The target is a nucleotidyl transferase AbiEii/AbiGii toxin family protein from Bacteria candidate phyla, possibly a single domain of it.

Target sequence: MEQSKTADGIKIDSLLDIAVNKTFTIYQKPRGRDFIDLYLIIKEKEWSFTDLRKKARSKFETHMDPLQMAKQLLEADIVVDYPRMLLPLEPKIWQDFWKQEAAKLKNEALV

Starting design, a minibinder: QSALERRFRQLKDVLRVLFERLQVDEEDERRFRRLRREYRRRGRASRRIVRELRRLAVSILSERFQ

Predicted complex (target, then binder):
Amino acid sequence: MEQSKTADGIKIDSLLDIAVNKTFTIYQKPRGRDFIDLYLIIKEKEWSFTDLRKKARSKFETHMDPLQMAKQLLEADIVVDYPRMLLPLEPKIWQDFWKQEAAKLKNEALV
Amino acid sequence: QSALERRFRQLKDVLRVLFERLQVDEEDERRFRRLRREYRRRGRASRRIVRELRRLAVSILSERFQ
């Protein structure tokens, strides 16, 4: 994807693509680090998971069912594949974030 | 019909996770059991069964995270 921004804009576009890819990975077959990495990106950049899901739908040309995604987000605490001692962030913080994102998906599943 | 069966299985899996991960009241559990019984009696999914499973999942998420 060609970029017309400054060096900071090029860095942001690359990070956005990483975040979009991790969003799709979480829908399919997440690793524990995917939840942690995406949480940190969202908090630092103040990006919206809703917008990332829209971008992932466009990039991968795949509808991501909101209730299926909610299921994936609620299982964040059992998909752990990294040593705990390497994580200074308390797991509850990012796990609660993903639980709240799962709850928001109910609004897209009405009807 | 195969699309309905896939959706039924998907929603059943969703609800199992919701019941495991969230505190769900007895009424919601009874609703799930009734819908699974209806599926077994019918022998196949229907639009009504799928719709009610979806509504149940939404209800559970709404109650837990207000």
């Amino acid at each position: 994807m060609e970029q017309s921004k400054t060096a900071d804009g090029i860095k942001i576009d690359s990070l956005l693509d990483i975040a979009v890819n991790k969003t799709f990975t979480i829908y399919q077959k997440p690793r524990g680090r995917d939840f942690i990495d995406l949480y940190l990106i969202i908090k630092e950049k103040e990006w919206s998971f809703t917008d990332l899901r829209k971008k992932a739908r466009s990039k991968f040309e795949t509808h991501m069912d909101p209730l299926q995604m909610a299921k994936q987000l609620l299982e964040a605490d059992i998909v752990v594949d990294y040593p705990r001692m390497l994580l200074p962030l308390e797991p509850k913080i990012w796990q609660d974030f993903w639980k709240q994102e799962a709850a928001k998906l109910k609004n897209e599943a009405l009807v | 019909q195969s699309a309905l069966e896939r959706r039924f299985r998907q929603l059943k899996d969703v609800l199992r996770v919701l019941f495991e991960r969230l505190q769900v009241d007895e009424e919601d559990e009874r609703r799930f059991r009734r819908l699974r019984r209806e599926y077994r009696r019918r022998g196949r999914a229907s639009r009504r069964i799928v719709r009610e499973l979806r509504r149940l999942a939404v209800s559970i998420l709404s109650e837990r995270f207000q």

All structures and binding effects here are computed predictions, not measurements.

Does the D13->Y/R21->K/R54->L variant gain or lose affinity relative to the starting design? It is predicted to lose a great deal, and cannot be placed reliably on the target. In the starting binder, D13 only grazes target K71, but R21 forms a salt bridge with target D77, and R54 rests on target L67 while hydrogen bonding to the backbone of V111. Losing the arginines may be the cost, though the edits cannot be separated.

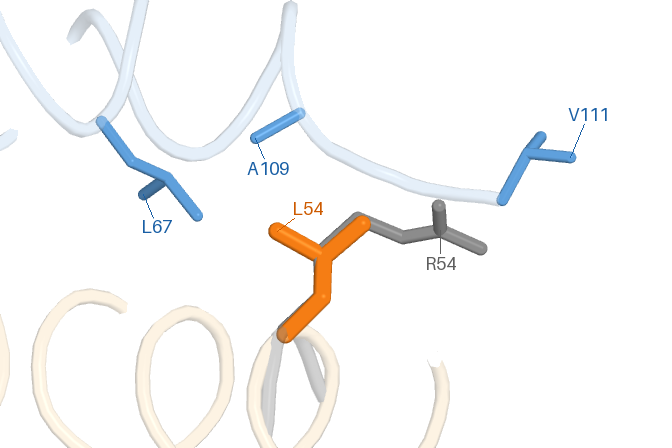
R54->L laid onto the earlier pose near target L67, A109 and V111, with the old side chain gray, the new one orange and target residues blue. Throughout, dashed lines are the polar contacts of just the one model drawn; the description keeps to bonds found in a majority of the models.

What is V14->E likely to do to binding? Likely diminish it sharply, with no dependable pose predicted. The binder's V14, in helix 1, sits against target L67 and K71. Glutamate probably pays heavily for bringing a charge against the leucine, even with a lysine nearby.

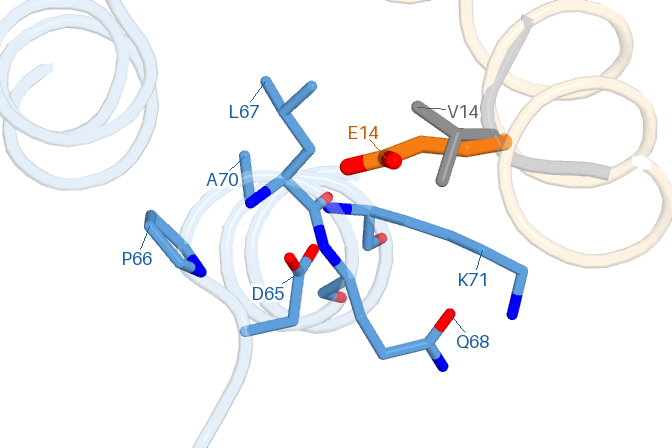
V14->E laid onto the earlier pose near target L67, Q68 and K71.

What verdict describes the predicted binding consequence of Q10->M? Improvement. The binder's Q10 only brushes target Y27, D65 and Q68, whereas methionine settles against D65 and Q68, suggesting that a flexible nonpolar chain fits better here. The salt bridge to target D65 also passes from binder R7 to R54, and binder R21 gains a hydrogen bond to the backbone of target L74 as binder L22 leaves that residue. This variant becomes the current lead.

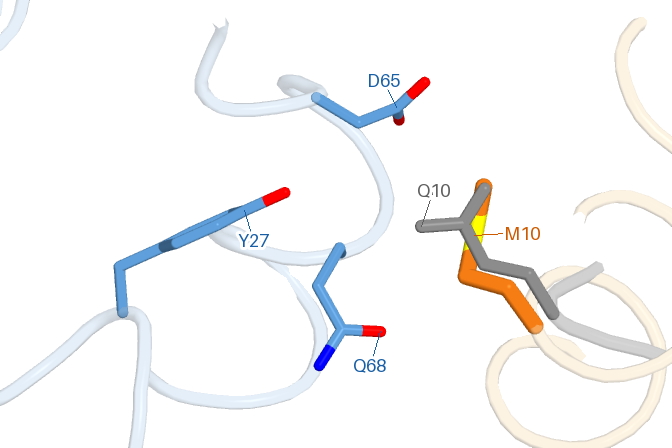
Q10->M with target Y27, D65 and Q68.

In which direction does L11->K/F65->Q push binding? Steeply downward in the prediction, which leaves the pose uncertain. The binder's L11 hardly reaches target L67, but F65, just past helix 3, lies on target L74 and A103. Both edits turn a hydrophobic side chain polar, and the lost ring is a plausible cause, though untested alone.

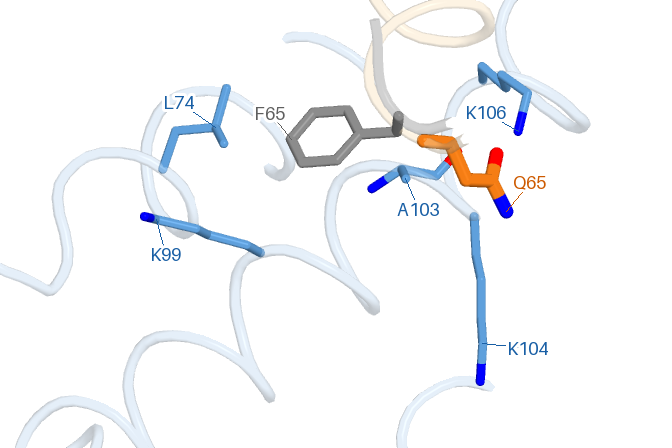
F65->Q laid onto the earlier pose near target L74, K99 and A103.

What happens to binding if we go with A3->R/V17->S/R55->V? Nothing really; it is predicted to stay about the same. Binder position 3 makes no lasting contact either way. Serine at 17 keeps the contact with target K71 but gives up E75, while valine at 55 sits on target L110, which arginine only skimmed. Binder R21 also loses its backbone hydrogen bond. Gains and losses may cancel, and the edits are not kept.

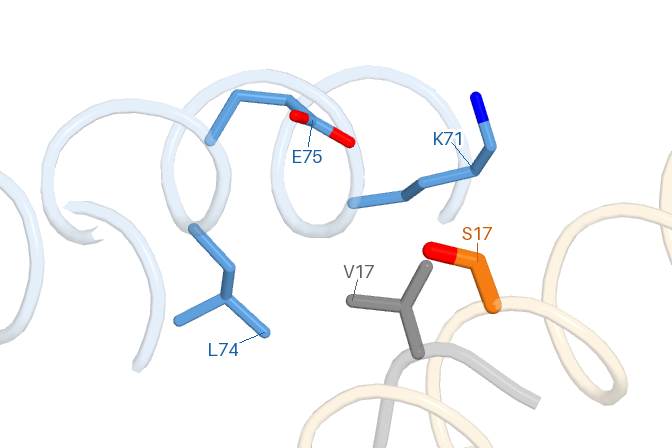
V17->S with target K71, L74 and E75.

Would R21->Y/A57->F/Q66->E lose or gain affinity against the current lead? It is expected to lose heavily, and no convincing pose emerges. Tyrosine cannot reproduce binder R21's salt bridge with target D77, and phenylalanine may be too large where binder A57 meets target L67. Binder Q66 has no steady contact to lose. The blame cannot be pinned on one edit.

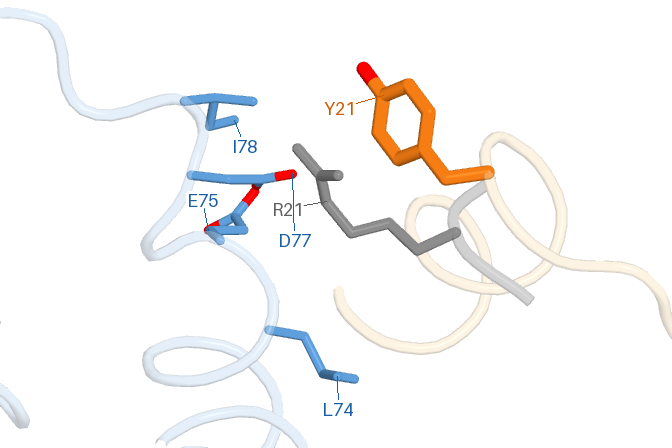
R21->Y laid onto the earlier pose near target L74, D77 and I78.

What is R21->N likely to do to binding? Likely diminish it. At the end of binder helix 1, R21 stretches across target L74 and I78, hydrogen bonds to the L74 backbone and pairs with D77. Asparagine only just reaches L74, so it appears too short and polar to replace either the packing or the charge pairing.

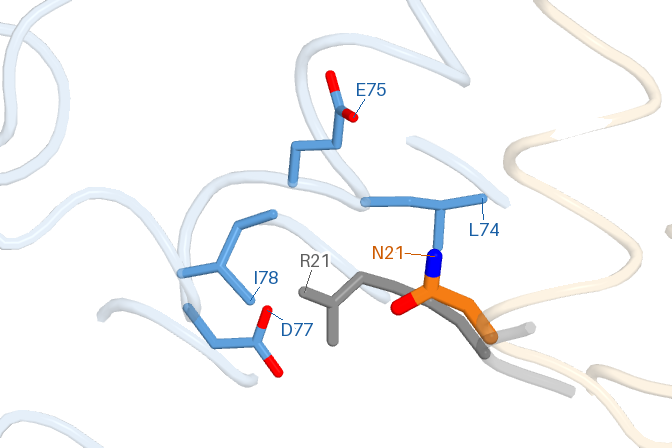
R21->N with target L74, D77 and I78.

What is the predicted consequence of V17->L/R21->E/R54->M? Decline, and a severe one, with no trustworthy pose. The edits remove the binder's salt bridges from R21 to target D77 and from R54 to target D65, along with R54's hydrogen bond to the A109 backbone. Glutamate at 21 could also be repelled by D77. The effect of enlarging binder V17, beside target K71 and E75, is unresolved.

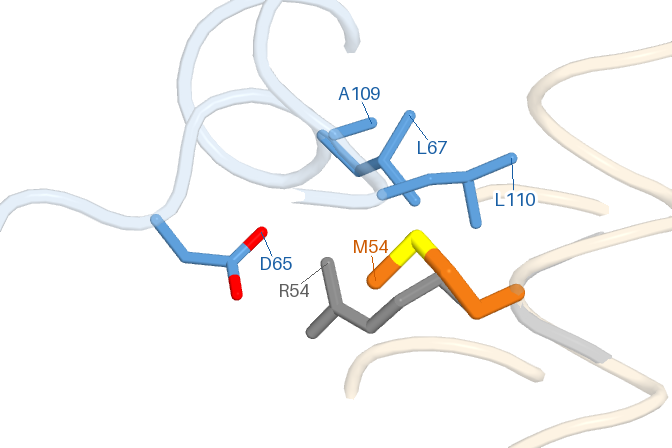
R54->M laid onto the earlier pose near target D65, L67, A109 and L110.

Which way does R9->F/L11->V/R55->V push binding? Upward, by prediction. Binder position 9 stays off the target, and position 11 still only grazes target L67. Valine at 55 again packs against target L110, a sensible hydrophobic match, but it was also part of a neutral variant and cannot take sole credit. Binder D13 gains a salt bridge with target K71, while binder R21 loses its salt bridge and hydrogen bond. All three edits enter the current lead.

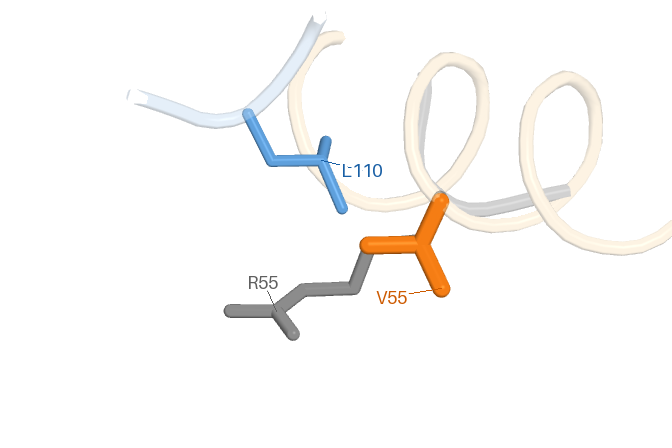
R55->V with target L110.

What happens if we go with M10->E/V17->Q/V55->M? Predicted binding gets much weaker. Glutamate at binder position 10 puts a negative charge beside target D65, methionine at 55 mostly slips off target L110, and binder D13 loses its salt bridge. Glutamine at 17 adds a hydrogen bond to target K71, and other contacts appear elsewhere, but apparently they cannot offset the repulsion and lost packing.

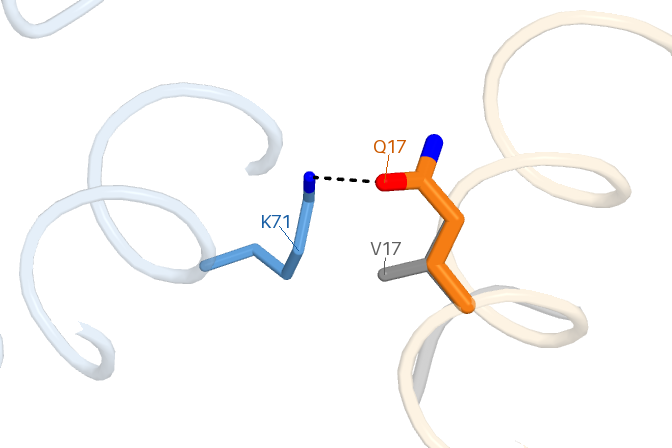
V17->Q with target K71, the old binder laid onto the new pose.

Could you tell me whether L61->E gains or loses affinity? The model has it losing a lot, and finds no reliable pose. The binder's L61, in helix 3, lies against target K106. A glutamate might seem a natural partner for lysine, but the result suggests that this spot needs nonpolar packing along the lysine's carbon chain.

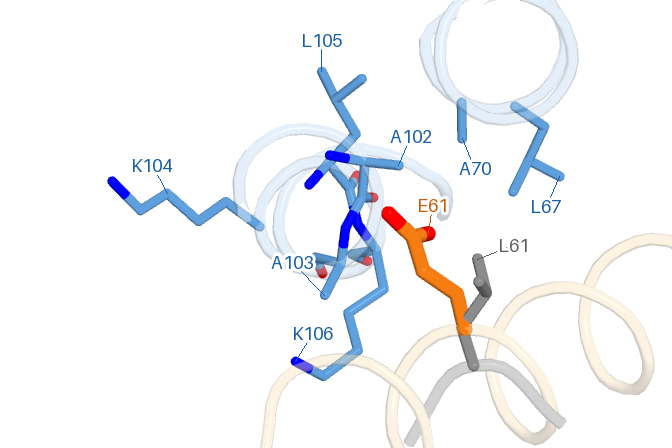
L61->E laid onto the earlier pose near target A70, A102 and K106.

What is M10->E/D13->S/R54->Q likely to do to binding? Likely diminish it greatly. Binder E10 again sits close to the like charge of target D65, and serine at 13 cannot keep the salt bridge with target K71. Glutamine at 54 still touches target L67 but loses arginine's links to D65 and the A109 backbone. Binder R7 picks up D65 and binder R51 meets target L110, without rescuing the variant.

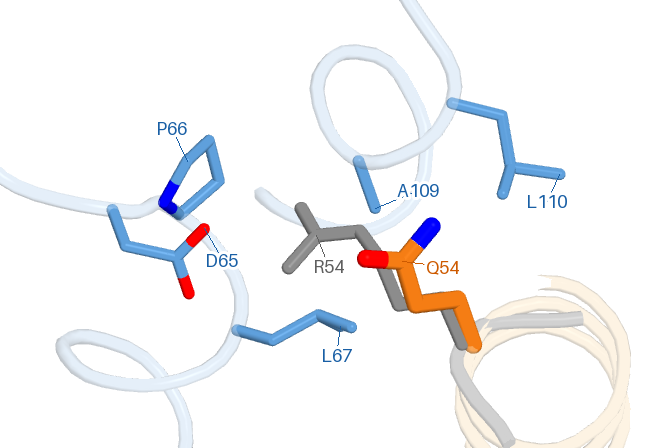
R54->Q with target D65, L67 and A109.

How would you sum up the modelled effect of V14->Y? Decline, a large one that leaves the pose unresolved. Tyrosine is probably too bulky for the space binder V14 fills against target L67 and K71. Together with the glutamate result, this points to a site suited to a small hydrophobic residue.

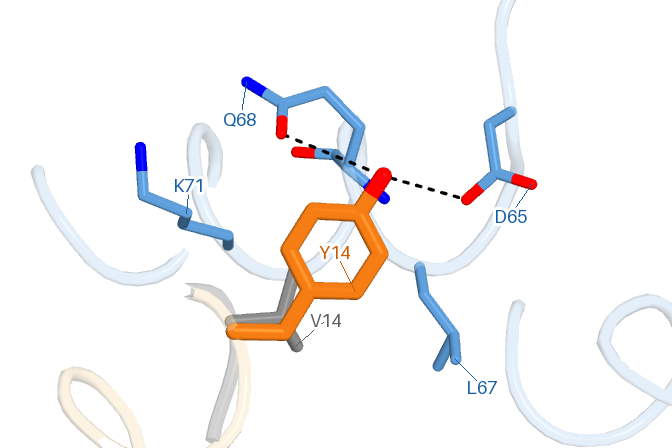
V14->Y with target D65, L67, Q68 and K71.

In which direction does R16->P/L61->F move binding? Downward, according to the model. Phenylalanine at binder position 61 keeps target K106 and adds A70, L74 and A102, yet binder V14 loses target L67 and binder D13 its salt bridge. Position 16 makes no steady contact, but proline there could distort helix 1. Either that or the larger ring might displace the helix.

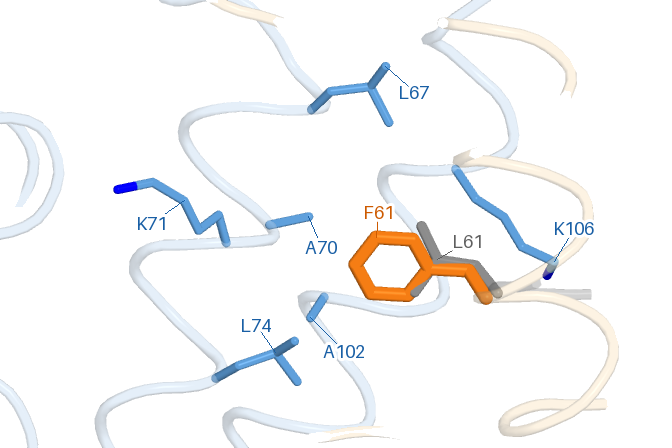
L61->F with target A70, L74, A102 and K106.

What happens to binding with D13->N/L18->F? It is predicted to improve. The binder's L18 hardly meets target L74, while phenylalanine covers A70, K71 and L74, and binder L22 regains contact with L74. Asparagine at 13 gives up the salt bridge with target K71. The added hydrophobic packing plausibly outweighs that loss, although neither edit is tested alone. Both join the current lead.

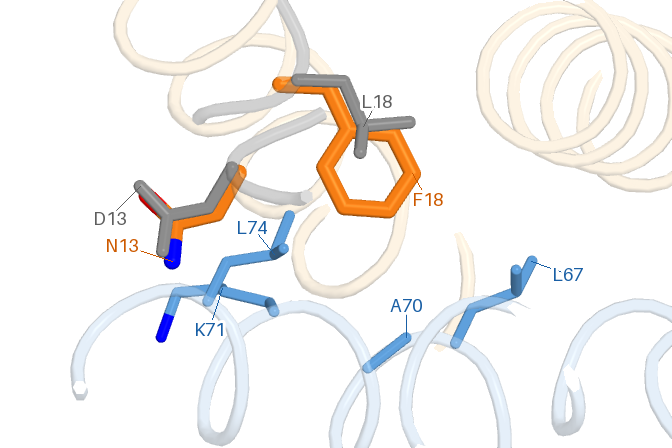
L18->F and D13->N with target A70, K71 and L74.

Does V17->S/R47->P/S59->D lose or gain affinity relative to the current lead? It gains predicted affinity. Serine at binder position 17 touches target K71 just as valine does, and positions 47 and 59 in helix 3 have no steady target contact before or after. The contacts do not explain the gain. This variant takes over as the current lead.

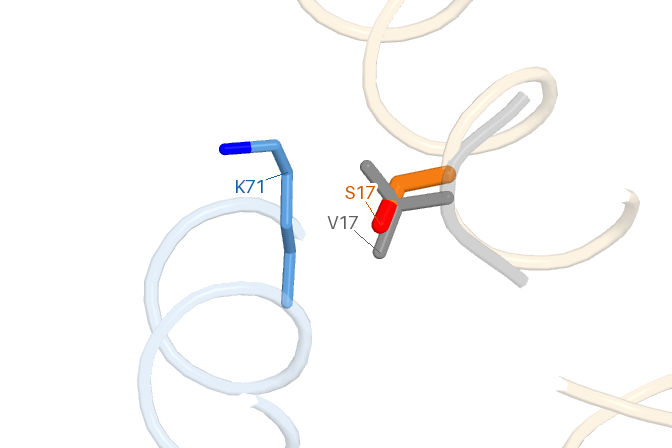
V17->S with target K71.

What is R21->V/R51->E/V55->K likely to do to binding? Likely almost nothing. Binder R21, which here has no salt bridge, lies on target I78, and valine lies on L74 instead. Glutamate at 51 loses a faint contact with target L110, while lysine at 55 maintains the packing on L110, presumably through its carbon chain. The edits are not kept.

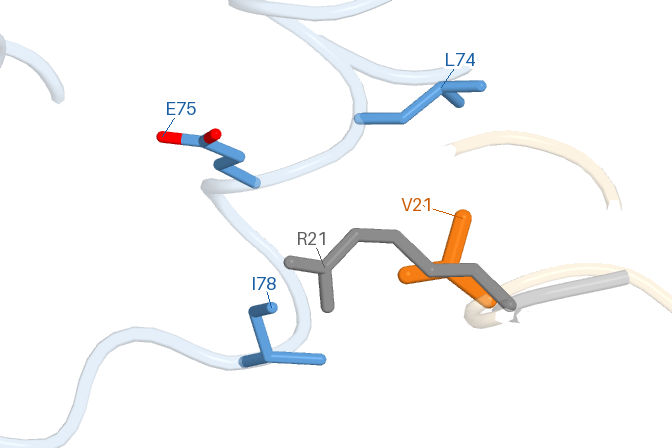
R21->V with target L74, E75 and I78.

The best design overall carries R9->F/Q10->M/L11->V/D13->N/V17->S/L18->F/R47->P/R55->V/S59->D. It is predicted to bind far better than the starting design, with a confidently modelled interface.

Final design: QSALERRFFMVKNVLRSFFERLQVDEEDERRFRRLRREYRRRGRASPRIVRELRVLAVDILSERFQ

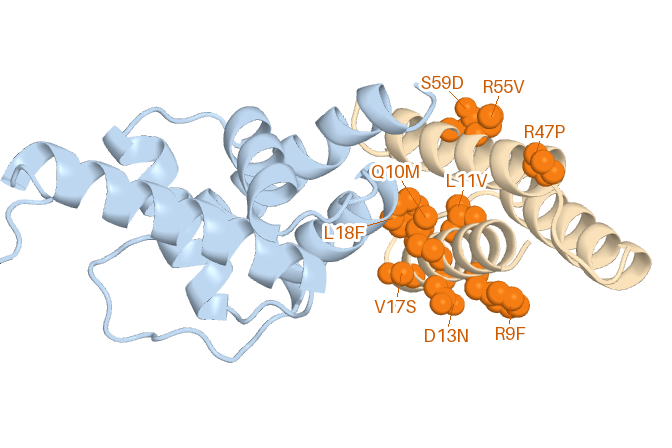
The final complex, with the target pale blue, the binder pale orange and side chains that differ from the start as orange spheres.

What does this target want from a binder? The predictions favor mostly nonpolar packing from two helices onto target L67, L74, L110 and the side chains of K71 and K106. In binder helix 1, that means methionine at 10, a compact valine at 14 and probably phenylalanine at 18. In and just beyond helix 3, they favor keeping leucine at 61 and, on less direct evidence, A57, V58 and F65. Binder R54 supplies a salt bridge to target D65 and a backbone hydrogen bond, and every variant replacing it fares much worse, though always alongside other edits. Binder positions 21 and 55 seem more flexible, provided they still pack against the target.

The predictions argue against glutamate at binder positions 14 and 61, bulk at 14 and a short polar residue at 21. They also suggest avoiding negative charge at 10, beside target D65, and proline within helix 1.